# Binding the strand edge of a streptococcal protein

A methionine opens the target chain and begins an exposed strand, flanked by helices, that a binder can pair with. The target is a putative gluconeogenesis factor from Streptococcus sp., possibly just one domain of it. All structures and binding effects here come from computation, and none has been checked by experiment.

Target sequence: MVVIGPGSLYTSILPNLMIHDLGQAVIDTKAEKVYICNIMTQLGETEGFSDAEHIKVLHDHLKAKFIDTVLVNTEKVPDEYLNQQADEEYLLQVRHDFKGLREENCRVISADFLDMKNGGVYHDGKKVVSELINLISNIKTIC

Starting 63-residue minibinder: GKIVIIKSQGNFVVADLDKDLEEAMRRLERVIEQLSRGGSPKLSDPRANRELVALLKSLDEEQ

Here is the predicted structure of the unmutated complex.
């Protein structure tokens, strides 16, 4: 299993995958490719993006629909937090577009991955890892 | 099995679930939370990139 993200789409994830040998090795491996989609959009990069638009950027740049599974957070970020962040870099929660994700050939794992215990909007590492372990177990049994 | 997390600069983490599952899960949790908090994008290290490419190819041979 190969895990991509979470992270800044254009400044962290894409620059790595656009390295020719690395990007090609990711596309060519038979290992399951799992993308962890951002919870919040980023000003100047992904303003108004859905989860499916994040995948489409990756697939368009690498010229292959190579992501097998996407993990997306569907827990709503409280309006209280969004109002406090109105002039911050992360202004909007990423929209969930299930149909768009399916058009990109992705299996969709949607759940509550939200962690706000430290005052920011982050992924809950335990919940994410639990889904990754479940996915590995299911891949082995599908054969 | 193995979980490989691709980090910035071609760096990566490998967790072998068959050796010590509890430690592998804790390590993966910390890496995912670190990535979620963000990090500065940097240029790739050619050595780390070669190691990651070789690892990805070896996953197919272990199947």
């Amino acid at each position: 299993m190969v895990v991509i993200g979470p992270g800044s789409l254009y400044t962290s994830i894409l620059p790595n995958l656009m390295i020719h040998d690395l990007g090609q090795a990711v596309i060519d491996t038979k290992a399951e490719k799992v993308y962890i989609c951002n919870i919040m959009t980023q000003l100047g990069e992904t303003e108004g993006f859905s989860d499916a638009e994040h995948i489409k950027v990756l697939h368009d740049h690498l010229k292959a629909k190579f992501i097998d599974t996407v993990l997306v957070n569907t827990e709503k970020v409280p309006d209280e937090y969004l109002n406090q962040q109105a002039d911050e870099e992360y202004l909007l929660q990423v929209r969930h577009d299930f149909k768009g994700l399916r058009e990109e050939n992705c299996r969709v794992i949607s759940a509550d991955f939200l962690d706000m215990k430290n005052g920011g909007v982050y992924h809950d590492g335990k919940k994410v890892v639990s889904e990754l372990i479940n996915l590995i177990s299911n891949i082995k049994t599908i054969c | 099995g193995k979980i490989v997390i691709i980090k910035s600069q071609g760096n990566f983490v490998v967790a072998d679930l068959d050796k010590d599952l509890e430690e592998a899960m804790r390590r993966l949790e910390r890496v995912i939370e670190q990535l979620s908090r963000g990090g500065s994008p940097k240029l790739s290290d050619p050595r780390a990139n070669r190691e990651l490419v070789a690892l990805l190819k070896s996953l197919d041979e272990e199947q």

Each trial modifies the template, the best design so far. Replacements are always in the binder, and the partners they contact belong to the target.

## The strand and its flanking helices

Problem: What do leucine 17 to histidine and glutamate 29 to aspartate do? Leu17 rests on target Ile133, and Glu29 on Gly125, Lys126 and Val129.

Solution: The design is predicted to bind worse. His17 adds target Ile136, but the shorter Asp29 loses Val129. A polar ring may also suit the isoleucines poorly.

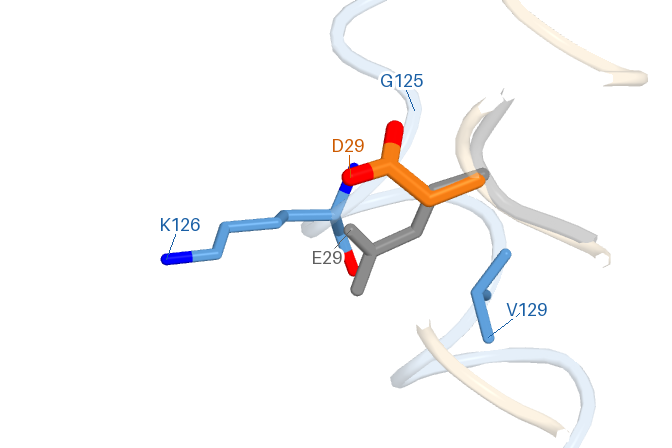
Glutamate 29 to aspartate near target Gly125, Lys126 and Val129, with the old side chain gray, the new orange and the target blue. Dashes in these pictures mark polar contacts in a single prediction; the text counts only contacts that most of the models share.

Problem: What about isoleucine 5 to methionine, isoleucine 6 to threonine, leucine 17 to isoleucine and aspartate 60 to asparagine? The originals contact target Val3, Val2, Ile133 and Thr29/Lys30, respectively.

Solution: Predicted affinity is far lower. No reliable binding arrangement emerges, so contacts cannot explain the loss.

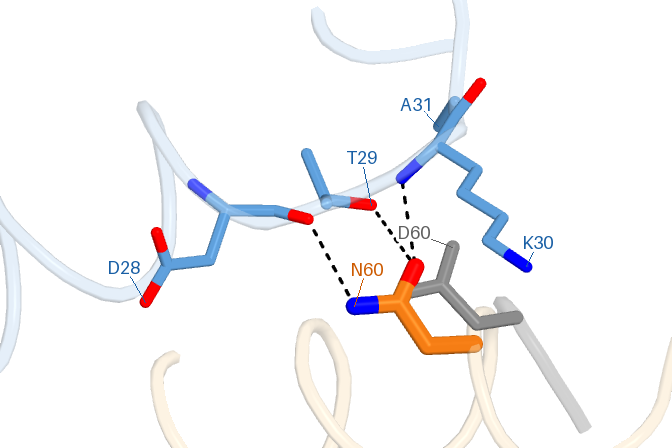
Aspartate 60 to asparagine beside target Thr29 and Lys30.

Problem: How do valine 4 to leucine and leucine 17 to glutamine fare? Val4 forms backbone hydrogen bonds with target Met1 and Val3, while Leu17 covers Ile133.

Solution: The predicted effect is negative. Leu4 keeps the pairing, but Gln17 only grazes target Ile133 and Ile136, suggesting lost hydrophobic cover.

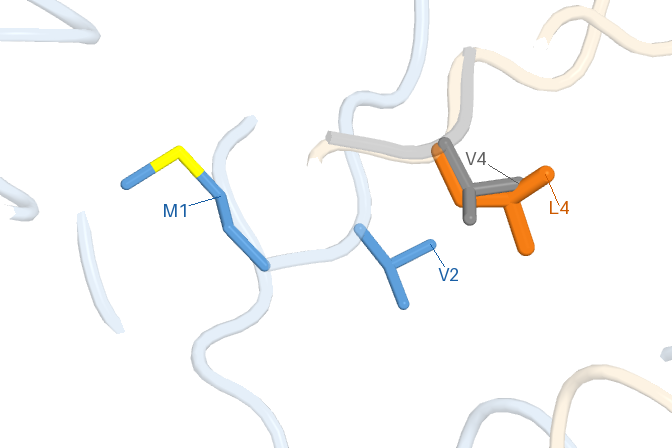
Valine 4 to leucine beside target Met1 and Val2.

Problem: What follows from leucine 35 to tyrosine and leucine 56 to methionine? Leu35 meets target Pro6, and Leu56 nestles among Val2, Ala25 and Val26.

Solution: The pair is predicted to be deleterious. The binder's placement becomes uncertain, leaving the cause open.

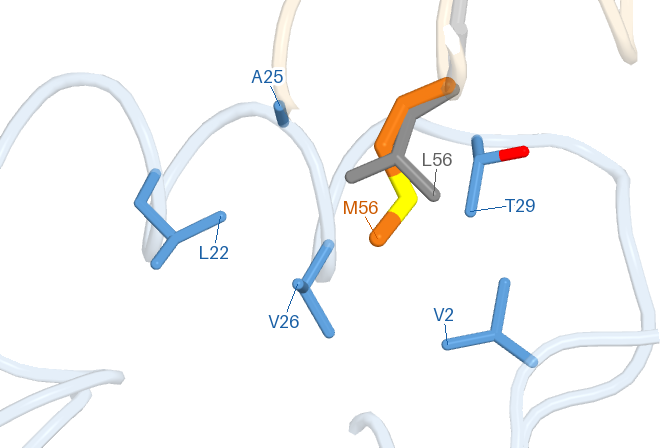
Leucine 56 to methionine near target Val2, Ala25 and Val26.

## The first helix and the loops

Problem: What happens with serine 36 to aspartate and serine 44 to tyrosine? Ser36 hydrogen-bonds to target His123, and Ser44 brushes Ile19.

Solution: Predicted affinity is higher, and this design becomes the template. Asp36 keeps the hydrogen bonds and adds packing against target Pro6 and Tyr122, while Tyr44 settles on Ile19. Either larger side chain may help by filling space serine left empty.

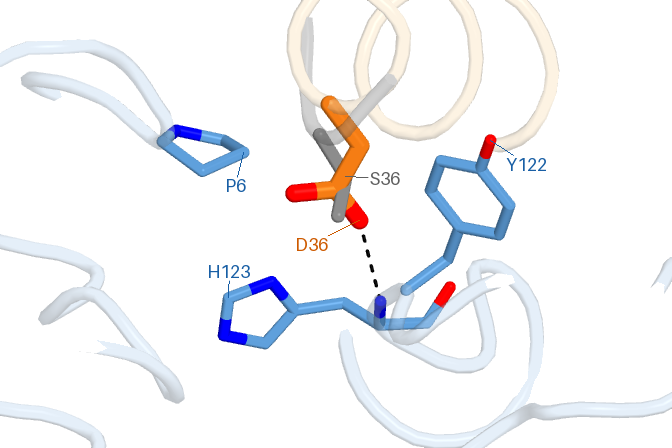
Serine 36 to aspartate with target Pro6, Tyr122 and His123.

Problem: How do glutamine 9 to glycine and methionine 25 to arginine compare? Gln9 bonds through its backbone to target Asn16, and Met25 lies on Val129 and Ile133.

Solution: The design is predicted to bind better, so both replacements carry forward. Their contacts persist, with arginine's hydrocarbon stem apparently standing in for methionine. Binder Ile3 gains target Leu132, but little else explains the improvement.

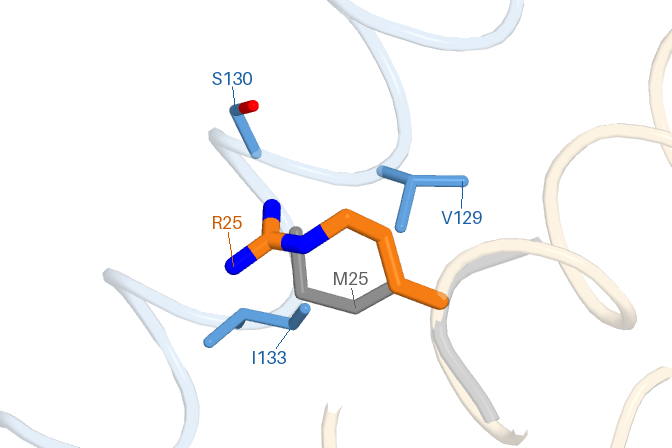
Methionine 25 to arginine near target Val129, Ser130 and Ile133.

Problem: What about leucine 17 to alanine, aspartate 36 to asparagine, asparagine 49 to glutamine and leucine 56 to phenylalanine? The originals contact target Ile133/Ile136, Pro6/Tyr122/His123, Asp21 and Val2/Ala25/Val26, respectively.

Solution: This trial is inferior by the score. Ala17 loses its partners, Asn36 loses Pro6 and one His123 hydrogen bond, and Gln49 trades its Asp21 bond for Leu22 packing. These losses plausibly outweigh Phe56 reaching target Thr29.

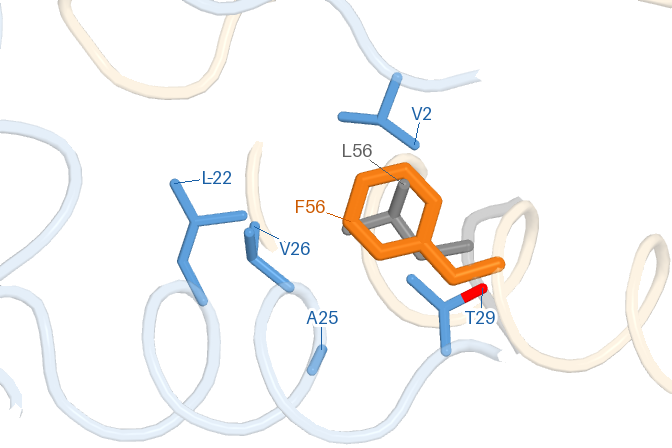
Leucine 56 to phenylalanine among target Val2, Ala25, Val26 and Thr29.

Problem: What do lysine 2 to glycine, aspartate 36 to asparagine, lysine 42 to alanine and valine 53 to arginine do? Lys2 pairs with target Met1, Asp36 holds the His123 site, Lys42 has no steady partner, and Val53 touches Asp21, Leu22 and Ala25.

Solution: Predicted affinity is lower. Most contacts survive, although Asn36 again loses target Pro6. Glycine's flexibility might also loosen the strand.

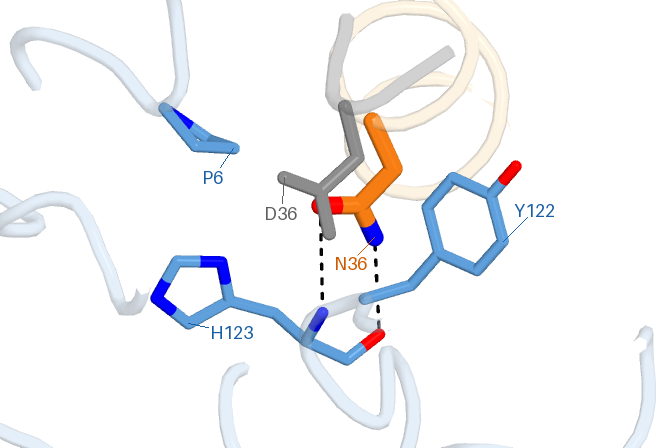
Aspartate 36 to asparagine with target Pro6, Tyr122 and His123.

## The second helix and the strand pairing

Problem: How do valine 53 to alanine and leucine 56 to methionine fare? Between them, the originals cover target Val2, Asp21, Leu22, Ala25 and Val26.

Solution: The design is predicted to bind worse. Ala53 loses target Leu22 and Met56 loses Val26, probably thinning the hydrophobic seam.

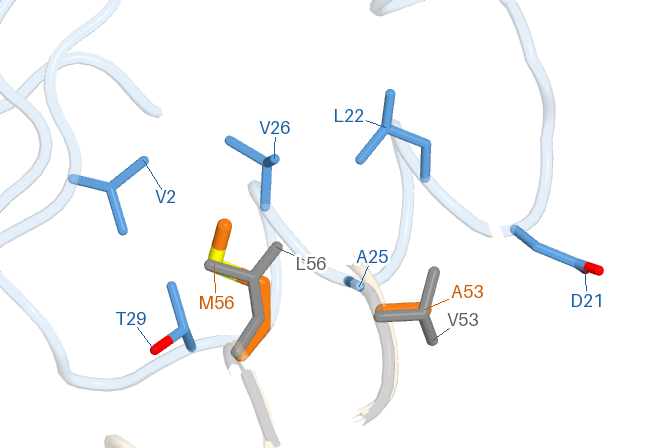
Valine 53 to alanine and leucine 56 to methionine near target Leu22, Ala25 and Val26.

Problem: What follows from leucine 35, arginine 37 and leucine 59 to tyrosine, plus aspartate 60 to serine? The first three touch target Pro6, Tyr122 and Ala31, while Asp60 hydrogen-bonds to Thr29 and Lys30.

Solution: The predicted effect is strongly negative. Tyr35 and Tyr37 bond to target Ser8, but binder Asp36 loses Pro6 and Tyr122, and Ser60 makes only faint contact. The rings may pull the first helix out of place.

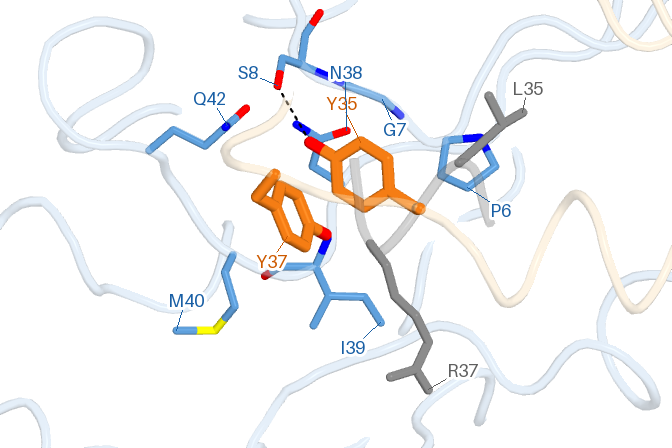
Leucine 35 and arginine 37 to tyrosine near target Pro6, Ser8 and Asn38, with the old binder overlaid on the new pose.

Problem: What about isoleucine 3 to glutamate, glycine 10 to lysine, leucine 35 to glycine and aspartate 36 to glutamate? The originals meet target Met1/Leu132, Asn16/Ile19 (lightly), Pro6 and Pro6/Tyr122/His123, respectively.

Solution: The design is predicted to bind far worse. Glu36 keeps its partners, but Gly35 scarcely reaches Pro6, and strand pairing slips from binder positions 2 and 4 to 3 and 5. A charge replacing hydrophobic Ile3 could drive that slip.

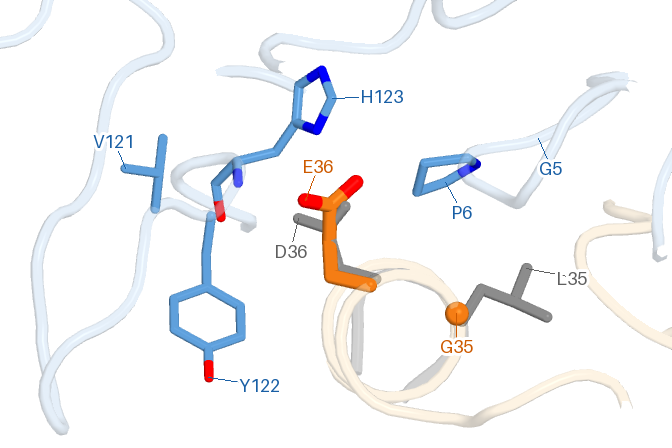
Leucine 35 to glycine and aspartate 36 to glutamate near target Pro6, Tyr122 and His123.

Problem: What happens with isoleucine 6 to leucine, aspartate 45 to serine, leucine 56 to isoleucine and glutamate 61 to asparagine? Ile6 contacts target Val2 and Val3, Leu56 covers Val2, Ala25 and Val26, and the two acids lack steady partners.

Solution: The set is predicted to be beneficial and becomes the template. Leu6 keeps the strand contacts, while Ile56 now rests on target Ala25 and Thr29. The contacts offer no clear explanation for the gain.

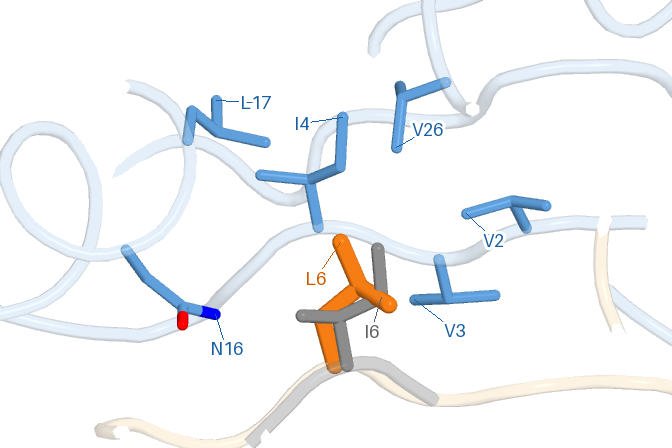
Isoleucine 6 to leucine beside target Val2, Val3 and Ile4.

Problem: How do isoleucine 3 to tryptophan, leucine 21 to isoleucine, arginine 37 to threonine and aspartate 60 to leucine compare? The originals meet target Met1/Leu132, Ile133 (lightly), Tyr122 and Thr29/Lys30, respectively.

Solution: Predicted affinity is much lower. The binder shifts and its strand slips again, perhaps because Trp3 is too bulky. Leu60 also lacks the polar side chain needed to hydrogen-bond.

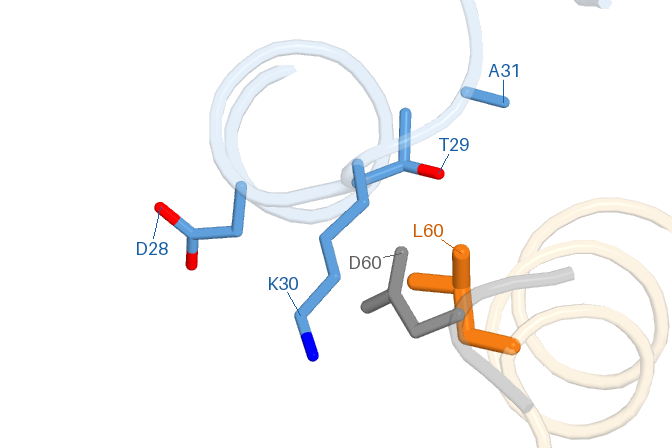
Aspartate 60 to leucine beside target Thr29 and Lys30.

Problem: What do glycine 9 to arginine, glutamate 29 to lysine, isoleucine 56 to histidine and aspartate 60 to glutamate do? The originals contact target Asn16, Lys126/Val129, Ala25/Thr29 and Thr29/Lys30, respectively.

Solution: This trial is far inferior by the score. The binder moves, taking His56 to target Tyr10 and Glu60 to His61. The altered second helix may no longer suit its original patch.

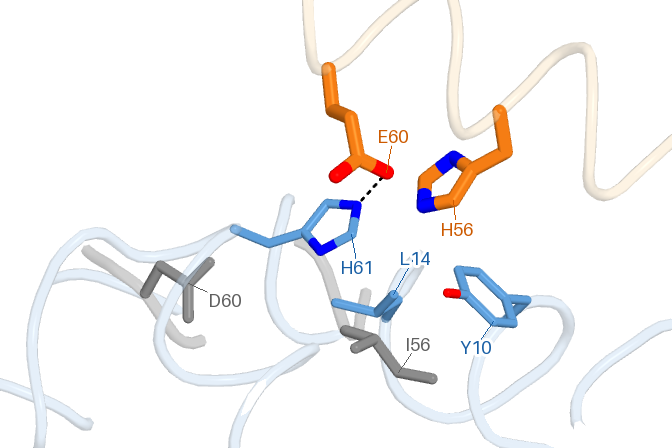
Isoleucine 56 to histidine and aspartate 60 to glutamate near target Tyr10, Leu14 and His61, with the old binder overlaid on the new pose.

## The strand's end and the helix faces

Problem: How do lysine 7 to leucine and valine 53 to isoleucine fare? Lys7 bonds through its backbone to target Asn16, and Val53 touches Asp21 and Leu22.

Solution: The predicted effect is negative. Ile53 adds target Ala25, but Leu7 moves onto Val2 and binder Ile3 loses its packing. An extra hydrophobic residue may encourage a different strand alignment.

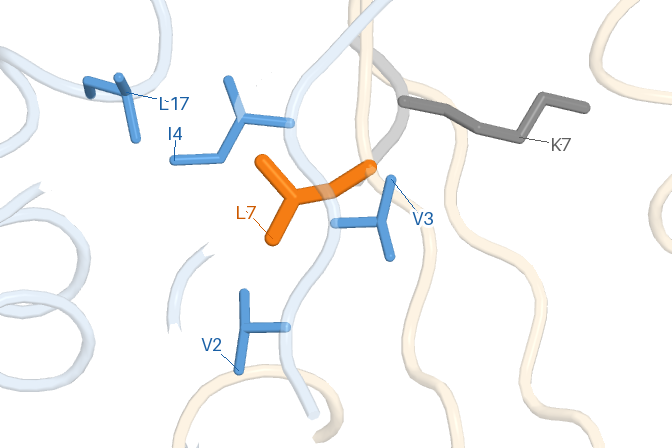
Lysine 7 to leucine near target Val2, Val3 and Ile4.

Problem: What about arginine 25 to glutamine and glutamate 29 to lysine? Arg25 rests on target Ile133, and Glu29 on Lys126 and Val129.

Solution: The pair is predicted to be neutral, and the template stays. Gln25 picks up target Val129 as Lys29 moves to Gly125, so the changes may compensate for each other.

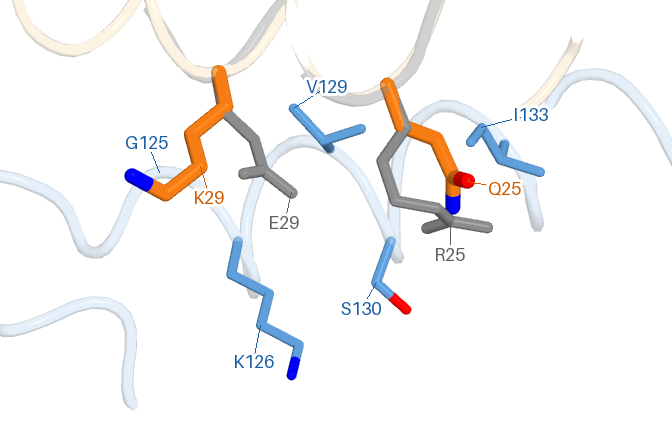
Arginine 25 to glutamine and glutamate 29 to lysine near target Gly125, Val129 and Ile133.

Problem: What follows from lysine 2 to valine, glutamate 29 to aspartate, leucine 35 to isoleucine and valine 53 to isoleucine? The originals contact target Met1, Lys126/Val129, Pro6 and Asp21/Leu22, respectively.

Solution: The design is predicted to bind much worse. Asp29 loses target Val129, Ile35 leaves Pro6 for Tyr122, and binder Lys7 and Gly10 release Asn16. Together these losses probably outweigh Ile53 gaining Ala25.

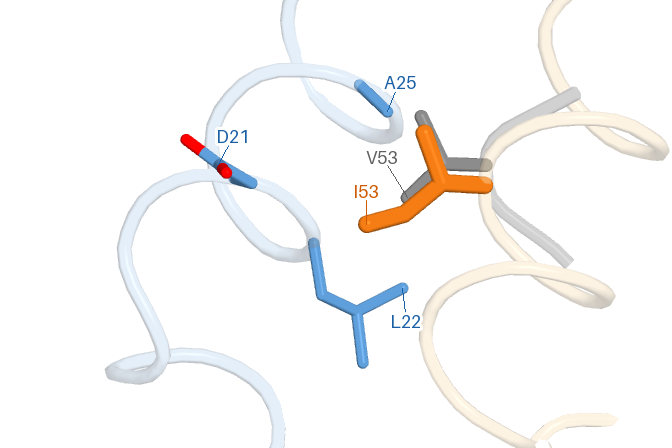
Valine 53 to isoleucine beside target Asp21, Leu22 and Ala25.

Problem: What happens with glycine 9 to glutamine, aspartate 36 to serine, serine 45 to aspartate and isoleucine 56 to leucine? Gly9 contacts target Asn16, Asp36 Pro6/Tyr122/His123 and Ile56 Ala25/Thr29, while Ser45 has no steady partner.

Solution: Predicted affinity is lower with these starting residues restored. Leu56 regains target Val2 and Val26, but Ser36 loses Pro6 and Tyr122. Binder Glu33 also approaches target Asp115 and Asp124, a possible source of repulsion.

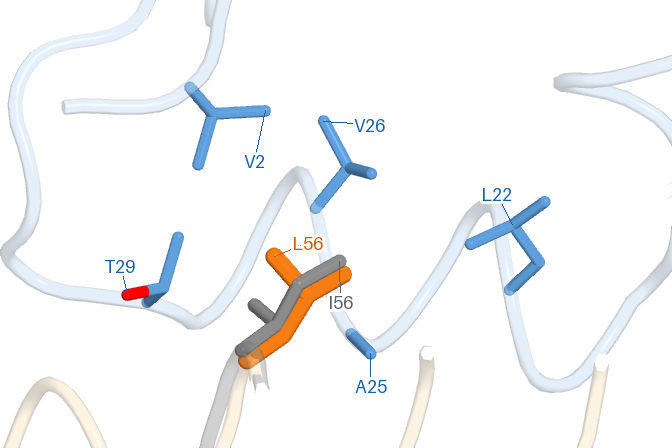
Isoleucine 56 to leucine among target Val2, Ala25, Val26 and Thr29.

## The whole interface

The best design is the template that introduced Leu6. It carries Leu6, Gly9, Arg25, Asp36, Tyr44, Ser45, Ile56 and Asn61, has a confidently modeled interface, and is predicted to bind far better than the start.

Final sequence: GKIVILKSGGNFVVADLDKDLEEARRRLERVIEQLDRGGSPKLYSPRANRELVALIKSLDNEQ

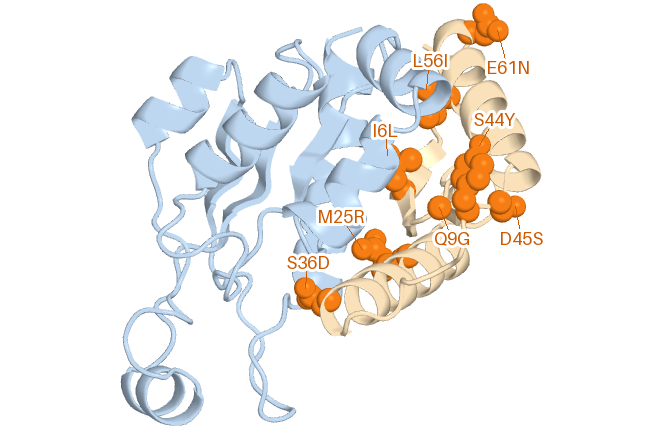
The final complex, with the target pale blue, the binder pale orange and side chains that differ from the start as orange spheres.

Every trial combines replacements, so individual preferences remain inferences. The predictions favor a binder strand paired through positions 2, 4 and 6 with target Met1 and Val3, supported by Ile3 and by backbone bonds from positions 7, 9 and 10 to target Asn16.

Around that strand, they favor hydrophobic cover: Leu17 on target Ile133 and Ile136, Leu35 on Pro6, Tyr44 on Ile19, and Val53 and Ile56 along the helix bearing Leu22 and Ala25. Short acids supply hydrogen bonds, from binder Asp36 to target His123 and from Asp60 to Thr29 and Lys30. Binder positions 25 and 29 appear to accept long polar side chains.

The predictions argue against charge or great bulk at binder position 3, polar or tiny residues at 17, aspartate at 29, replacing Leu35 or Asp60, and anything that shifts the strand pairing.